The target is a type II toxin-antitoxin system RelE/ParE family toxin from Maricaulis, or possibly one domain of it.

Target sequence: MGRDWRLTPLAEQSLREIARWTIETFGQNQAAAYMNDLIARCSELANGQAFEQNCSQLVDSAMPEDMCFSRCGQHFIVFVRDSDFVTIIEILHARSNLPARLSNLGEK

Starting nanobody binder, numbered sequentially along the chain: QVQLVESGGALVQPGGSLRLSCAASGFTVRKANMRWYRQAPGKEREWVAGMFPFVGITSYEDSVKGRFTISRDDARNTVYLQMNSLKPEDTAVYYCNVYTSTEYWGQGTQVTVSS

This is the structural model for those sequences.
Amino acid sequence: MGRDWRLTPLAEQSLREIARWTIETFGQNQAAAYMNDLIARCSELANGQAFEQNCSQLVDSAMPEDMCFSRCGQHFIVFVRDSDFVTIIEILHARSNLPARLSNLGEK
Amino acid sequence: QVQLVESGGALVQPGGSLRLSCAASGFTVRKANMRWYRQAPGKEREWVAGMFPFVGITSYEDSVKGRFTISRDDARNTVYLQMNSLKPEDTAVYYCNVYTSTEYWGQGTQVTVSS
């Protein structure tokens, strides 16, 4: 069974933008498949079944100790884990400046 | 363990409206790609509408765009298809569909639009 998982409003907005762009670029069928991949990865992370890295390994600034990321396709899923939930904080494009983006998330 | 149960199909006159329901169990509709398909007599099953997980972005087949609206009630774990301005060519069995690691279908509900 594993933990449940949820999205922050920021992560939901990012998912909306990803879905929109993927539909426009590749059509409805490929967008649905890609969205399913992202959702499946969230479940795998909640179950402890996906590779993840601690964000502190990429940035020297003070980060929440439990903030991690995992790559899925063209995106990084940034999340925190507690005893009950995996909370998806943000979904960032792989071509973004990941250290800078993570530093901004950690300051919130 | 996934189950999808459609309801709301009926006989209606052209120009009429119906709302179809798809009650889901075994998964959370908010976390899934939810879709409606239809199959008219003698034809292949065709996609009608879809709703993407969480964000509620919807998409529609061209012939129903502006007339049909897919929606979701997360508290009831139910997906709806509101069908307005119905035409005889909308006559079909309507199926609820979800794709996760595999594809699941409901039993279908008959919609008949007849003058």

The structures and changes in binding described here are all computed predictions, and none has been measured.

Combining I57V in the binder's CDR2 with S101G in CDR3 is expected to raise affinity for the target. I57 rests against target R20, whereas the shorter valine also meets R16 and A19, suggesting a closer fit to that helix. G101 grazes target N36, where serine made no lasting contact, although binder K31 loses its hydrogen bond to the target's W5 backbone. Neither mutation can be credited alone. This mutant becomes the parent, the design on which further mutations are made.

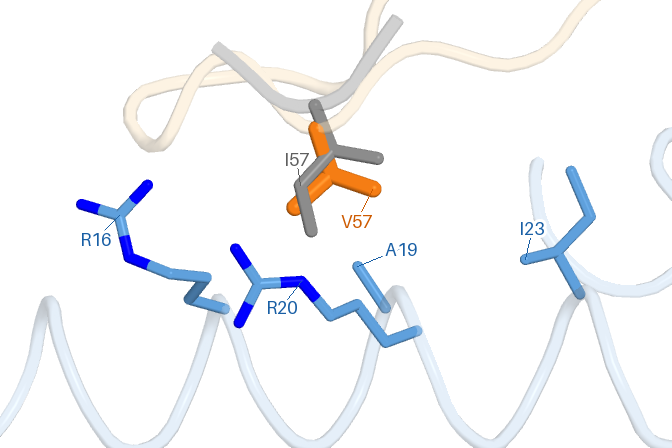
I57V beside target R16, A19, R20 and I23, with the old side chain in gray, the new one in orange and target residues in blue. The close-ups each come from a single predicted structure, whose polar contacts are dashed; some don't hold up in repeat predictions, and the text doesn't count them.

Our model suggests that F54L, in CDR2, enhances recognition of the target. Phenylalanine lies against a hydrophobic patch formed by target W5, L7 and I39. Leucine keeps W5 and I39 but exchanges L7 for L15, and binder R35 gains a hydrogen bond to target Q28. The patch appears to accommodate an aliphatic side chain as well as a ring. F54L is carried forward.

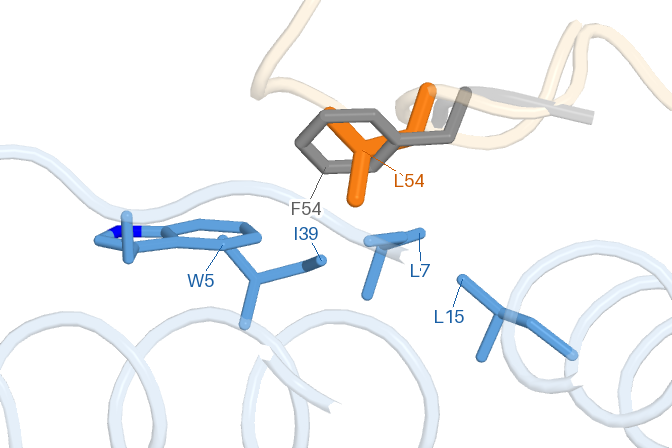
F54L with target W5, L7, L15 and I39.

Once N33Y, F52S and Y99L are introduced, one in each CDR, the predicted interaction strengthens. Y33 gives up the asparagine's hydrogen bond to the target's A32 backbone but lies against A32 and M35. S52 only skims target A19 and M35, abandoning most of the surface F52 covered, and L99 keeps A33 while releasing A32 and N36. The new ring at 33 may use space vacated at 52, though the contributions are not separated. All three mutations enter the parent.

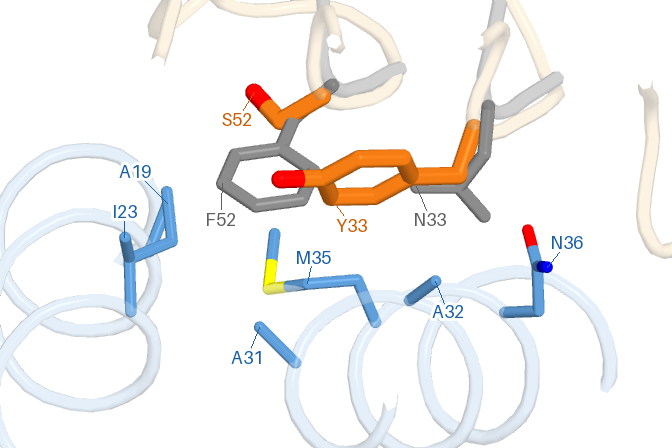
N33Y and F52S with target A19, I23, A31, A32, M35 and N36.

Together, R35Q, V57W and L99R are expected to lower affinity sharply. The mutant cannot be placed reliably on the target, so its contacts are unknown. In the parent, R35 hydrogen-bonds to target Q28 and N29, V57 fits against R16, A19 and R20, and L99 touches A33. A shortened hydrogen-bond donor, a bulky indole and a charge beside alanine are all plausible liabilities. The parent is retained.

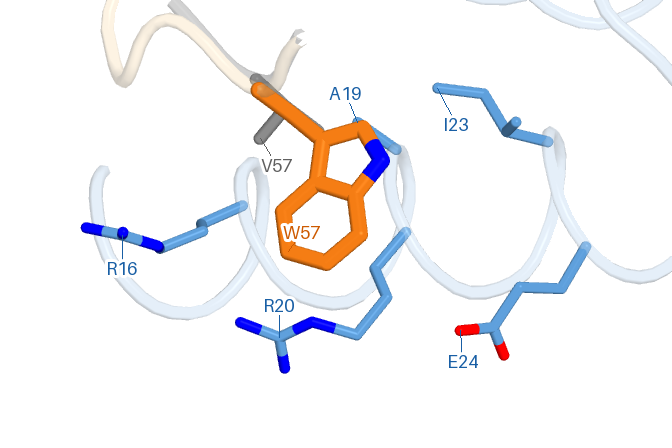
V57W with target R16, A19, R20, I23 and E24.

Our model suggests that Y33W with L99V hinders recognition. Tryptophan retains the tyrosine's contacts with target A32 and M35 and extends to I23 and A31. V99 leaves target A33 and forms a backbone hydrogen bond to N36. These contacts do not explain the decline, and they show that a broader footprint need not score as a better fit. Neither mutation is kept.

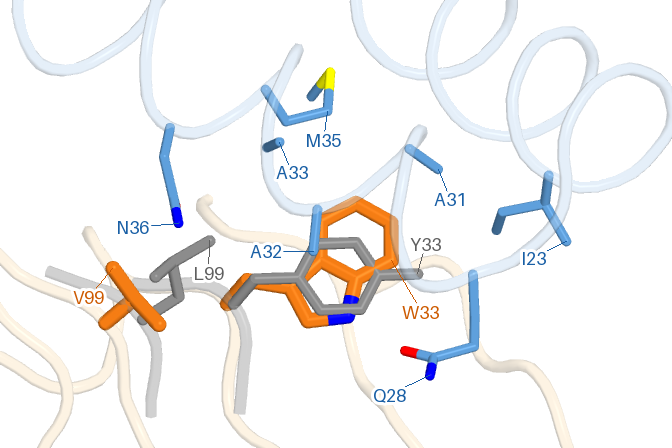
Y33W and L99V with target I23, A31, A32, A33, M35 and N36.

With G56D in CDR2 and T100S and T102S in CDR3, the predicted interaction persists essentially unaltered. Positions 56 and 102 make no sustained contact with the target before or after mutation, and S100 only brushes target N36. These sites probably tolerate the changes because they contribute little to the interface. The parent stays as it is.

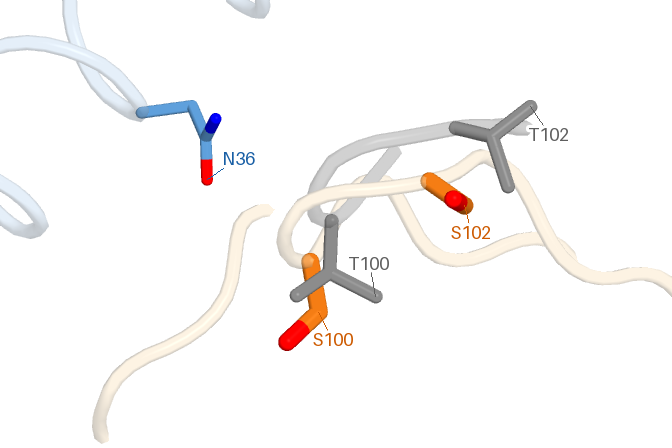
T100S and T102S with target N36.

T100S on its own is expected to leave affinity intact. Removing the threonine's methyl group again allows a glancing contact with target N36 where there was no stable one, apparently too little to matter. The mutant is not taken forward.

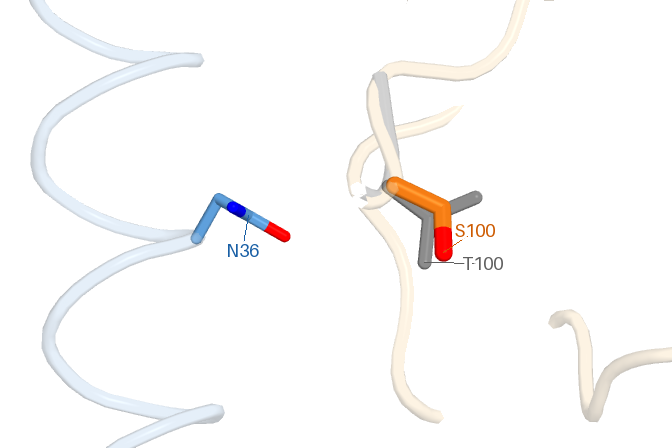
T100S with target N36.

Our model suggests that S59Q in CDR2, combined with L99I, greatly hinders recognition. Glutamine touches target I23, as serine did. I99 trades target A33 for contact with N36, including a backbone hydrogen bond. The contacts offer no clear reason for so large a loss. Isoleucine, like the valine tried earlier, branches close to the backbone and may alter the set of CDR3, but S59Q could equally be responsible. Both are discarded.

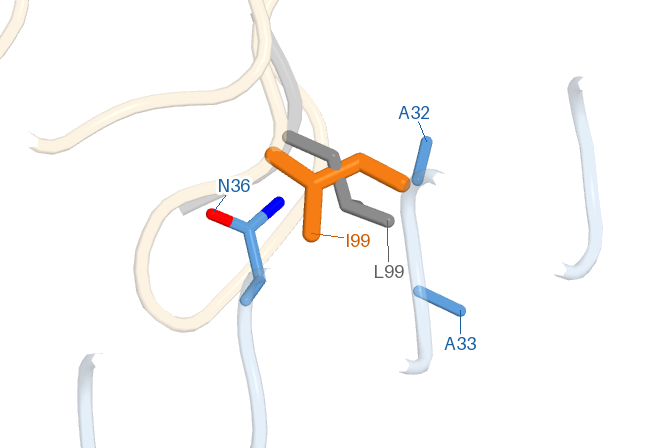
L99I with target A32, A33 and N36.

Once L54R is introduced, the predicted interaction weakens drastically, and modelling yields no dependable binding arrangement. The parent's leucine sits among target W5, L7, L15 and I39. Arginine would bring a charge into this nonpolar patch, where the cost of shedding its water would probably go unrepaid. The parent keeps L54.

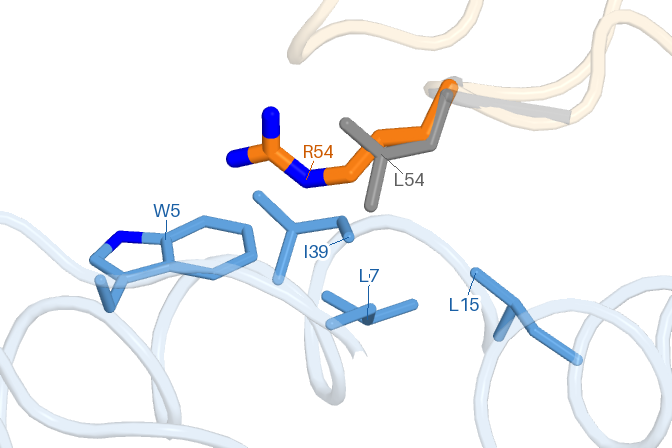
L54R, overlaid on the parent's pose, with target W5, L7, L15 and I39.

The combination of Y33L, V55H and L99Y is expected to lower affinity severely. How this mutant would sit on the target is uncertain. It removes the ring that lies against target A32 and M35, enlarges the side chain next to A33, and puts a polar imidazole where CDR2 valine meets E12, L15 and R16. Any of these could disrupt the fit, and none is adopted.

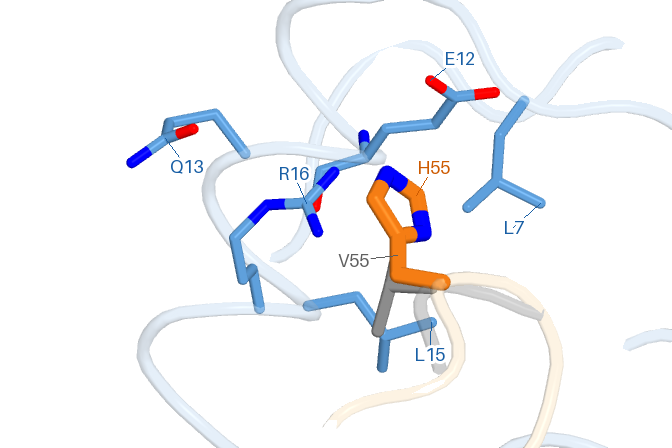
V55H, overlaid on the parent's pose, with target L7, E12, Q13, L15 and R16.

Our model suggests that R35K, in CDR1, hinders recognition. Lysine preserves the positive charge and the hydrogen bonds to target Q28 and N29, but loses the arginine's contact with A32. Charge alone therefore seems insufficient, and the broad, flat guanidinium group may fill this site better than an amine. The parent keeps R35.

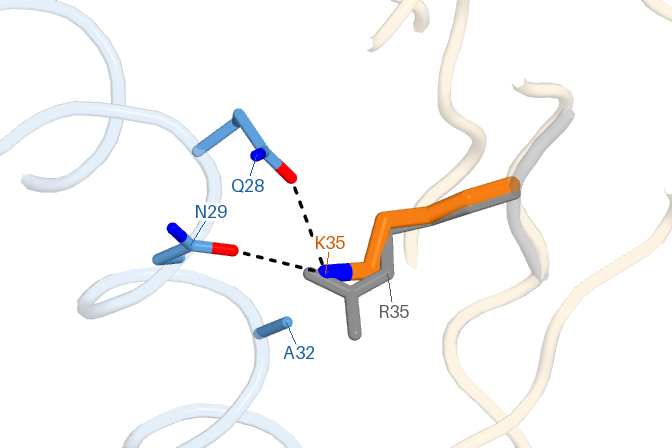
R35K with target Q28, N29 and A32.

When R35Q is introduced alone, the predicted interaction weakens greatly. Glutamine comes only into fleeting contact with target Q28 and N29, losing the hydrogen bonds and the contact with A32, and binder V57 disengages from target R20. Together with the lysine mutant, this suggests that position 35 needs a long hydrogen-bond donor. R35Q could also account for much of the loss in the earlier triple mutant containing it. It is rejected.

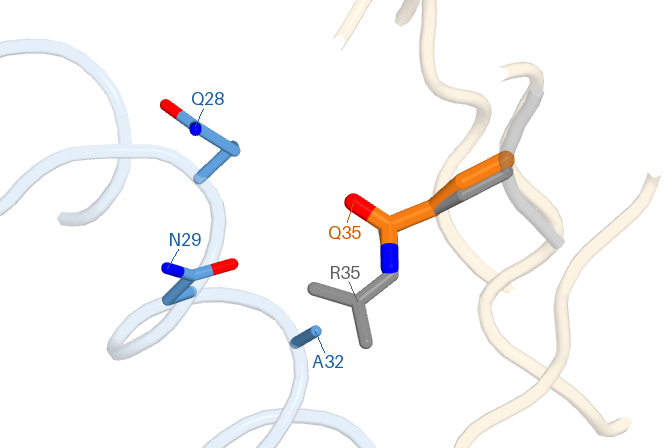
R35Q with target Q28, N29 and A32.

Introducing M34T in CDR1 along with L54F and T100S is expected to raise affinity. The restored phenylalanine keeps target W5, L7 and L15 and exchanges I39 for E12. Position 34 makes no lasting target contact with either side chain, and S100 grazes N36. Binder K31 regains its hydrogen bond to the target's W5 backbone, and V57 reaches target I23. Meanwhile, binder R35, P53 and V55 lose contact with target N29, M35 and L15, respectively.

T100S was neutral alone, which points toward the other mutations without distinguishing them. Since leucine was favored at 54 earlier, either the preference there depends on the surrounding residues or M34T helps indirectly. This mutant becomes the parent.

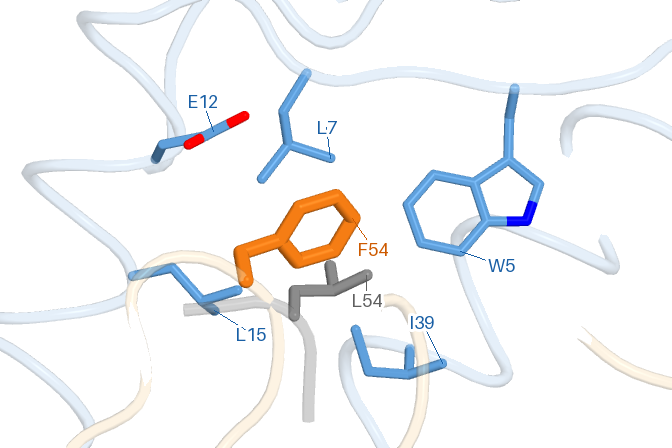
L54F with target W5, L7, E12, L15 and I39.

Our model suggests that V57D with L99T strongly hinders recognition. Aspartate forms salt bridges with target R16 and R20 but gives up the valine's contacts with A19 and I23. T99 keeps target N36 and loses A32, while binder P53 regains M35. Exposed salt bridges may be poor compensation for lost nonpolar contact, although threonine is also another β-branched residue at 99 and may share the cost. The parent is unchanged.

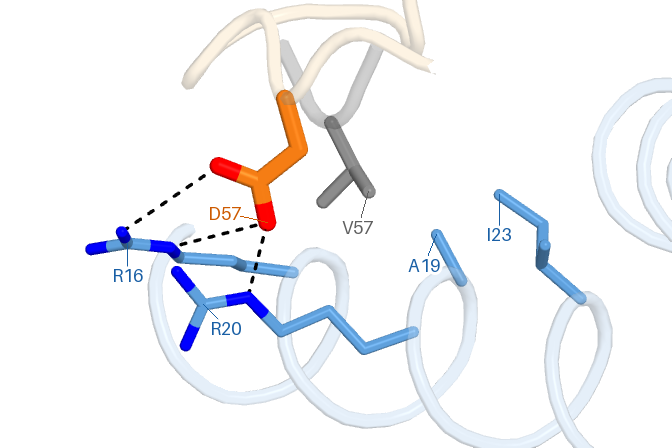
V57D with target R16, A19, R20 and I23.

After F54Y and S100Y are introduced, the predicted interaction remains much the same. Y54 holds target W5, L7 and E12 but not L15. Y100 reaches target I39, whereas serine only skimmed N36, and binder R35 loses its hydrogen bond to target Q28. The changes may be individually minor or may offset one another. Neither is carried forward.

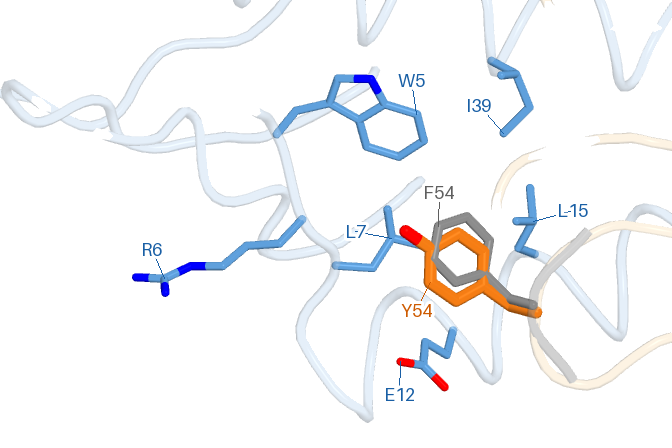
F54Y with target W5, R6, L7, E12, L15 and I39.

Y33F with S100N is expected to leave affinity about where it was. Phenylalanine covers target A32 and M35 just as tyrosine does, suggesting that the ring matters more than its hydroxyl. N100 makes only marginal contact with target N36 and I39, and the hydrogen bond from binder R35 to target Q28 is again lost. The parent is retained.

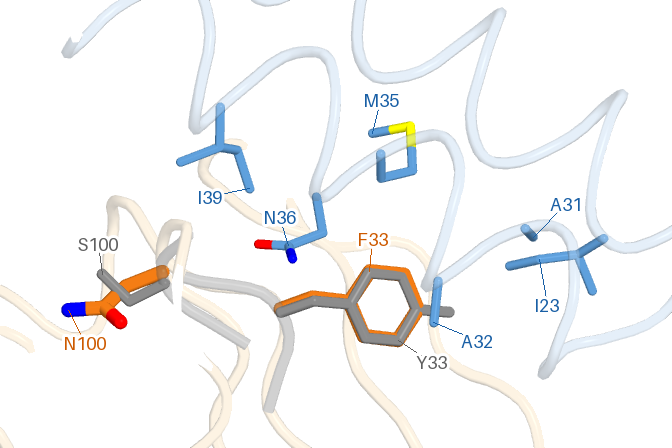
Y33F and S100N with target I23, A31, A32, M35, N36 and I39.

Our model suggests that K31R, in CDR1, does not appreciably affect recognition. Arginine reproduces the lysine's salt bridge with target D4, its hydrogen bond to the W5 backbone and its contact with W5. Elsewhere, binder R35 regains target N29, P53 regains M35, and F54 shifts from E12 to I39, with no net benefit. Either long, basic side chain seems to serve, and K31 stays.

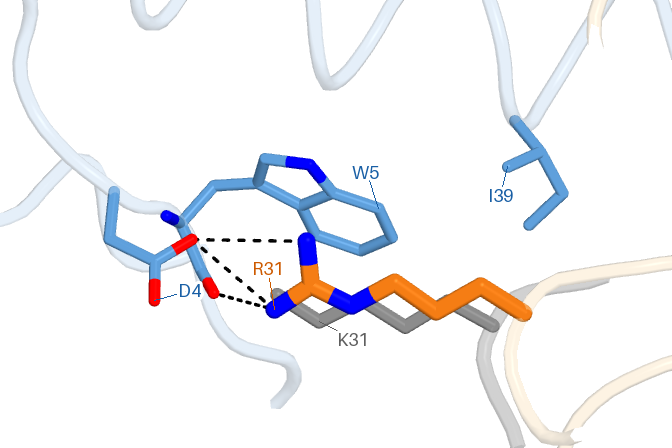
K31R with target D4, W5 and I39.

Once L99F is introduced, the predicted interaction weakens. The ring retains the leucine's contacts with target A32 and N36 and adds A33, while binder R35, P53 and F54 pick up target N29, M35 and I39, respectively. The added contacts do not account for the decline, though a rigid ring may conform to this helix less well than leucine. L99 is kept.

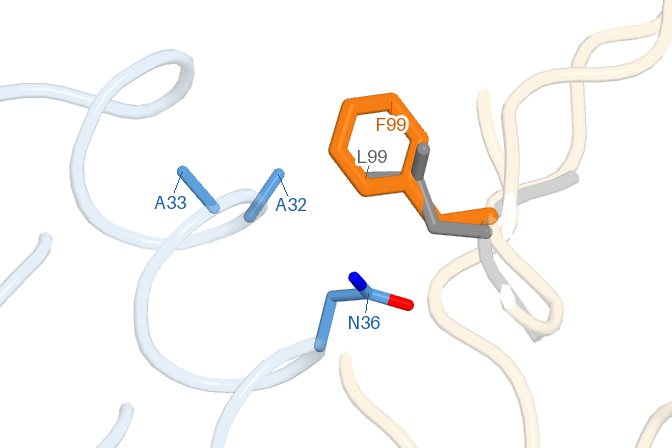
L99F with target A32, A33 and N36.

Together, Y33L, V55W and S59L are expected to lower affinity substantially, and no credible arrangement of the complex emerges. The mutant loses the ring over target A32 and M35, and enlarges both the valine against R16 and the serine against I23. Like the earlier mutant with Y33L, it also enlarges position 55, so loss of the ring cannot be distinguished from crowding in CDR2. None of the mutations is adopted.

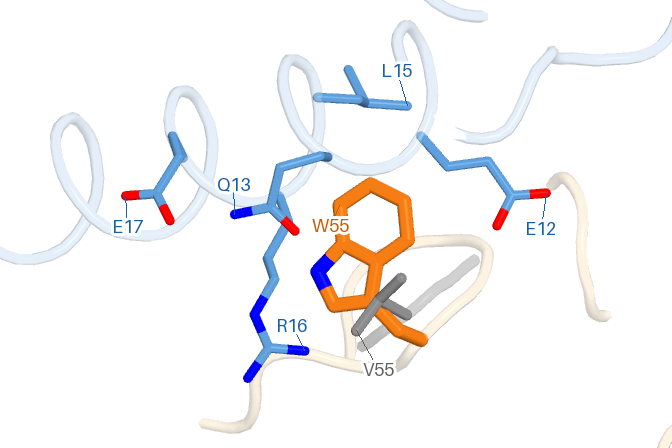
V55W with target E12, Q13, L15, R16 and E17.

The best design overall is the parent established by M34T, L54F and T100S. It differs from the starting nanobody by N33Y, M34T, F52S, I57V, Y99L, T100S and S101G, and is predicted to bind far better, with a confidently modelled interface.

Final sequence: QVQLVESGGALVQPGGSLRLSCAASGFTVRKAYTRWYRQAPGKEREWVAGMSPFVGVTSYEDSVKGRFTISRDDARNTVYLQMNSLKPEDTAVYYCNVLSGTEYWGQGTQVTVSS

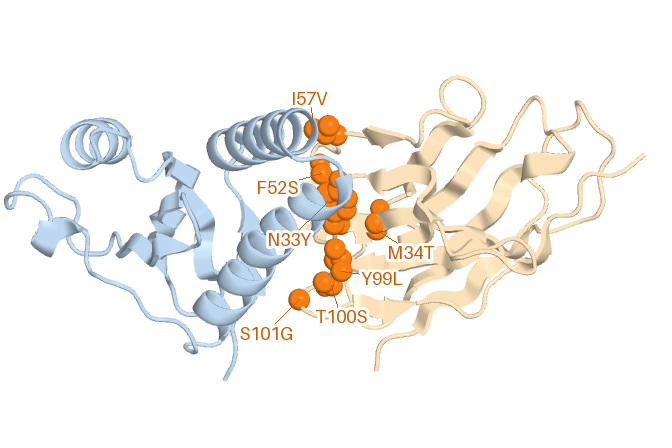
The final complex, with the target in pale blue, the binder in pale orange and side chains that differ from the start as orange spheres.

For this target, the predictions favor a nonpolar core flanked by long, basic side chains. Binder position 54 suits phenylalanine or leucine against the patch around target W5, L7 and L15, with neighboring P53 on I39. Position 33 appears to suit tyrosine or phenylalanine over target A32 and M35. Compact residues, V55, V57 and S59, line the target helix from R16 to I23. In CDR3, leucine is favored at 99 beside target A32 and N36, and the G101 backbone hydrogen-bonds to N36.

The clearest polar preference is for arginine at binder position 35, which joins framework W47 in hydrogen-bonding to target Q28. Lysine or arginine at 31 pairs with target D4, and R30, which was not varied, pairs with E12. Positions 56, 100 and 102 appear permissive.

The predictions argue directly against arginine at 54, shorter side chains at 35 and phenylalanine at 99. On the less certain evidence of combined mutations, they also disfavor leucine or tryptophan at 33, larger residues at 55 and 59, tryptophan or aspartate at 57, and β-branched residues at 99. Extra contacts, even salt bridges, do not by themselves signal better predicted binding.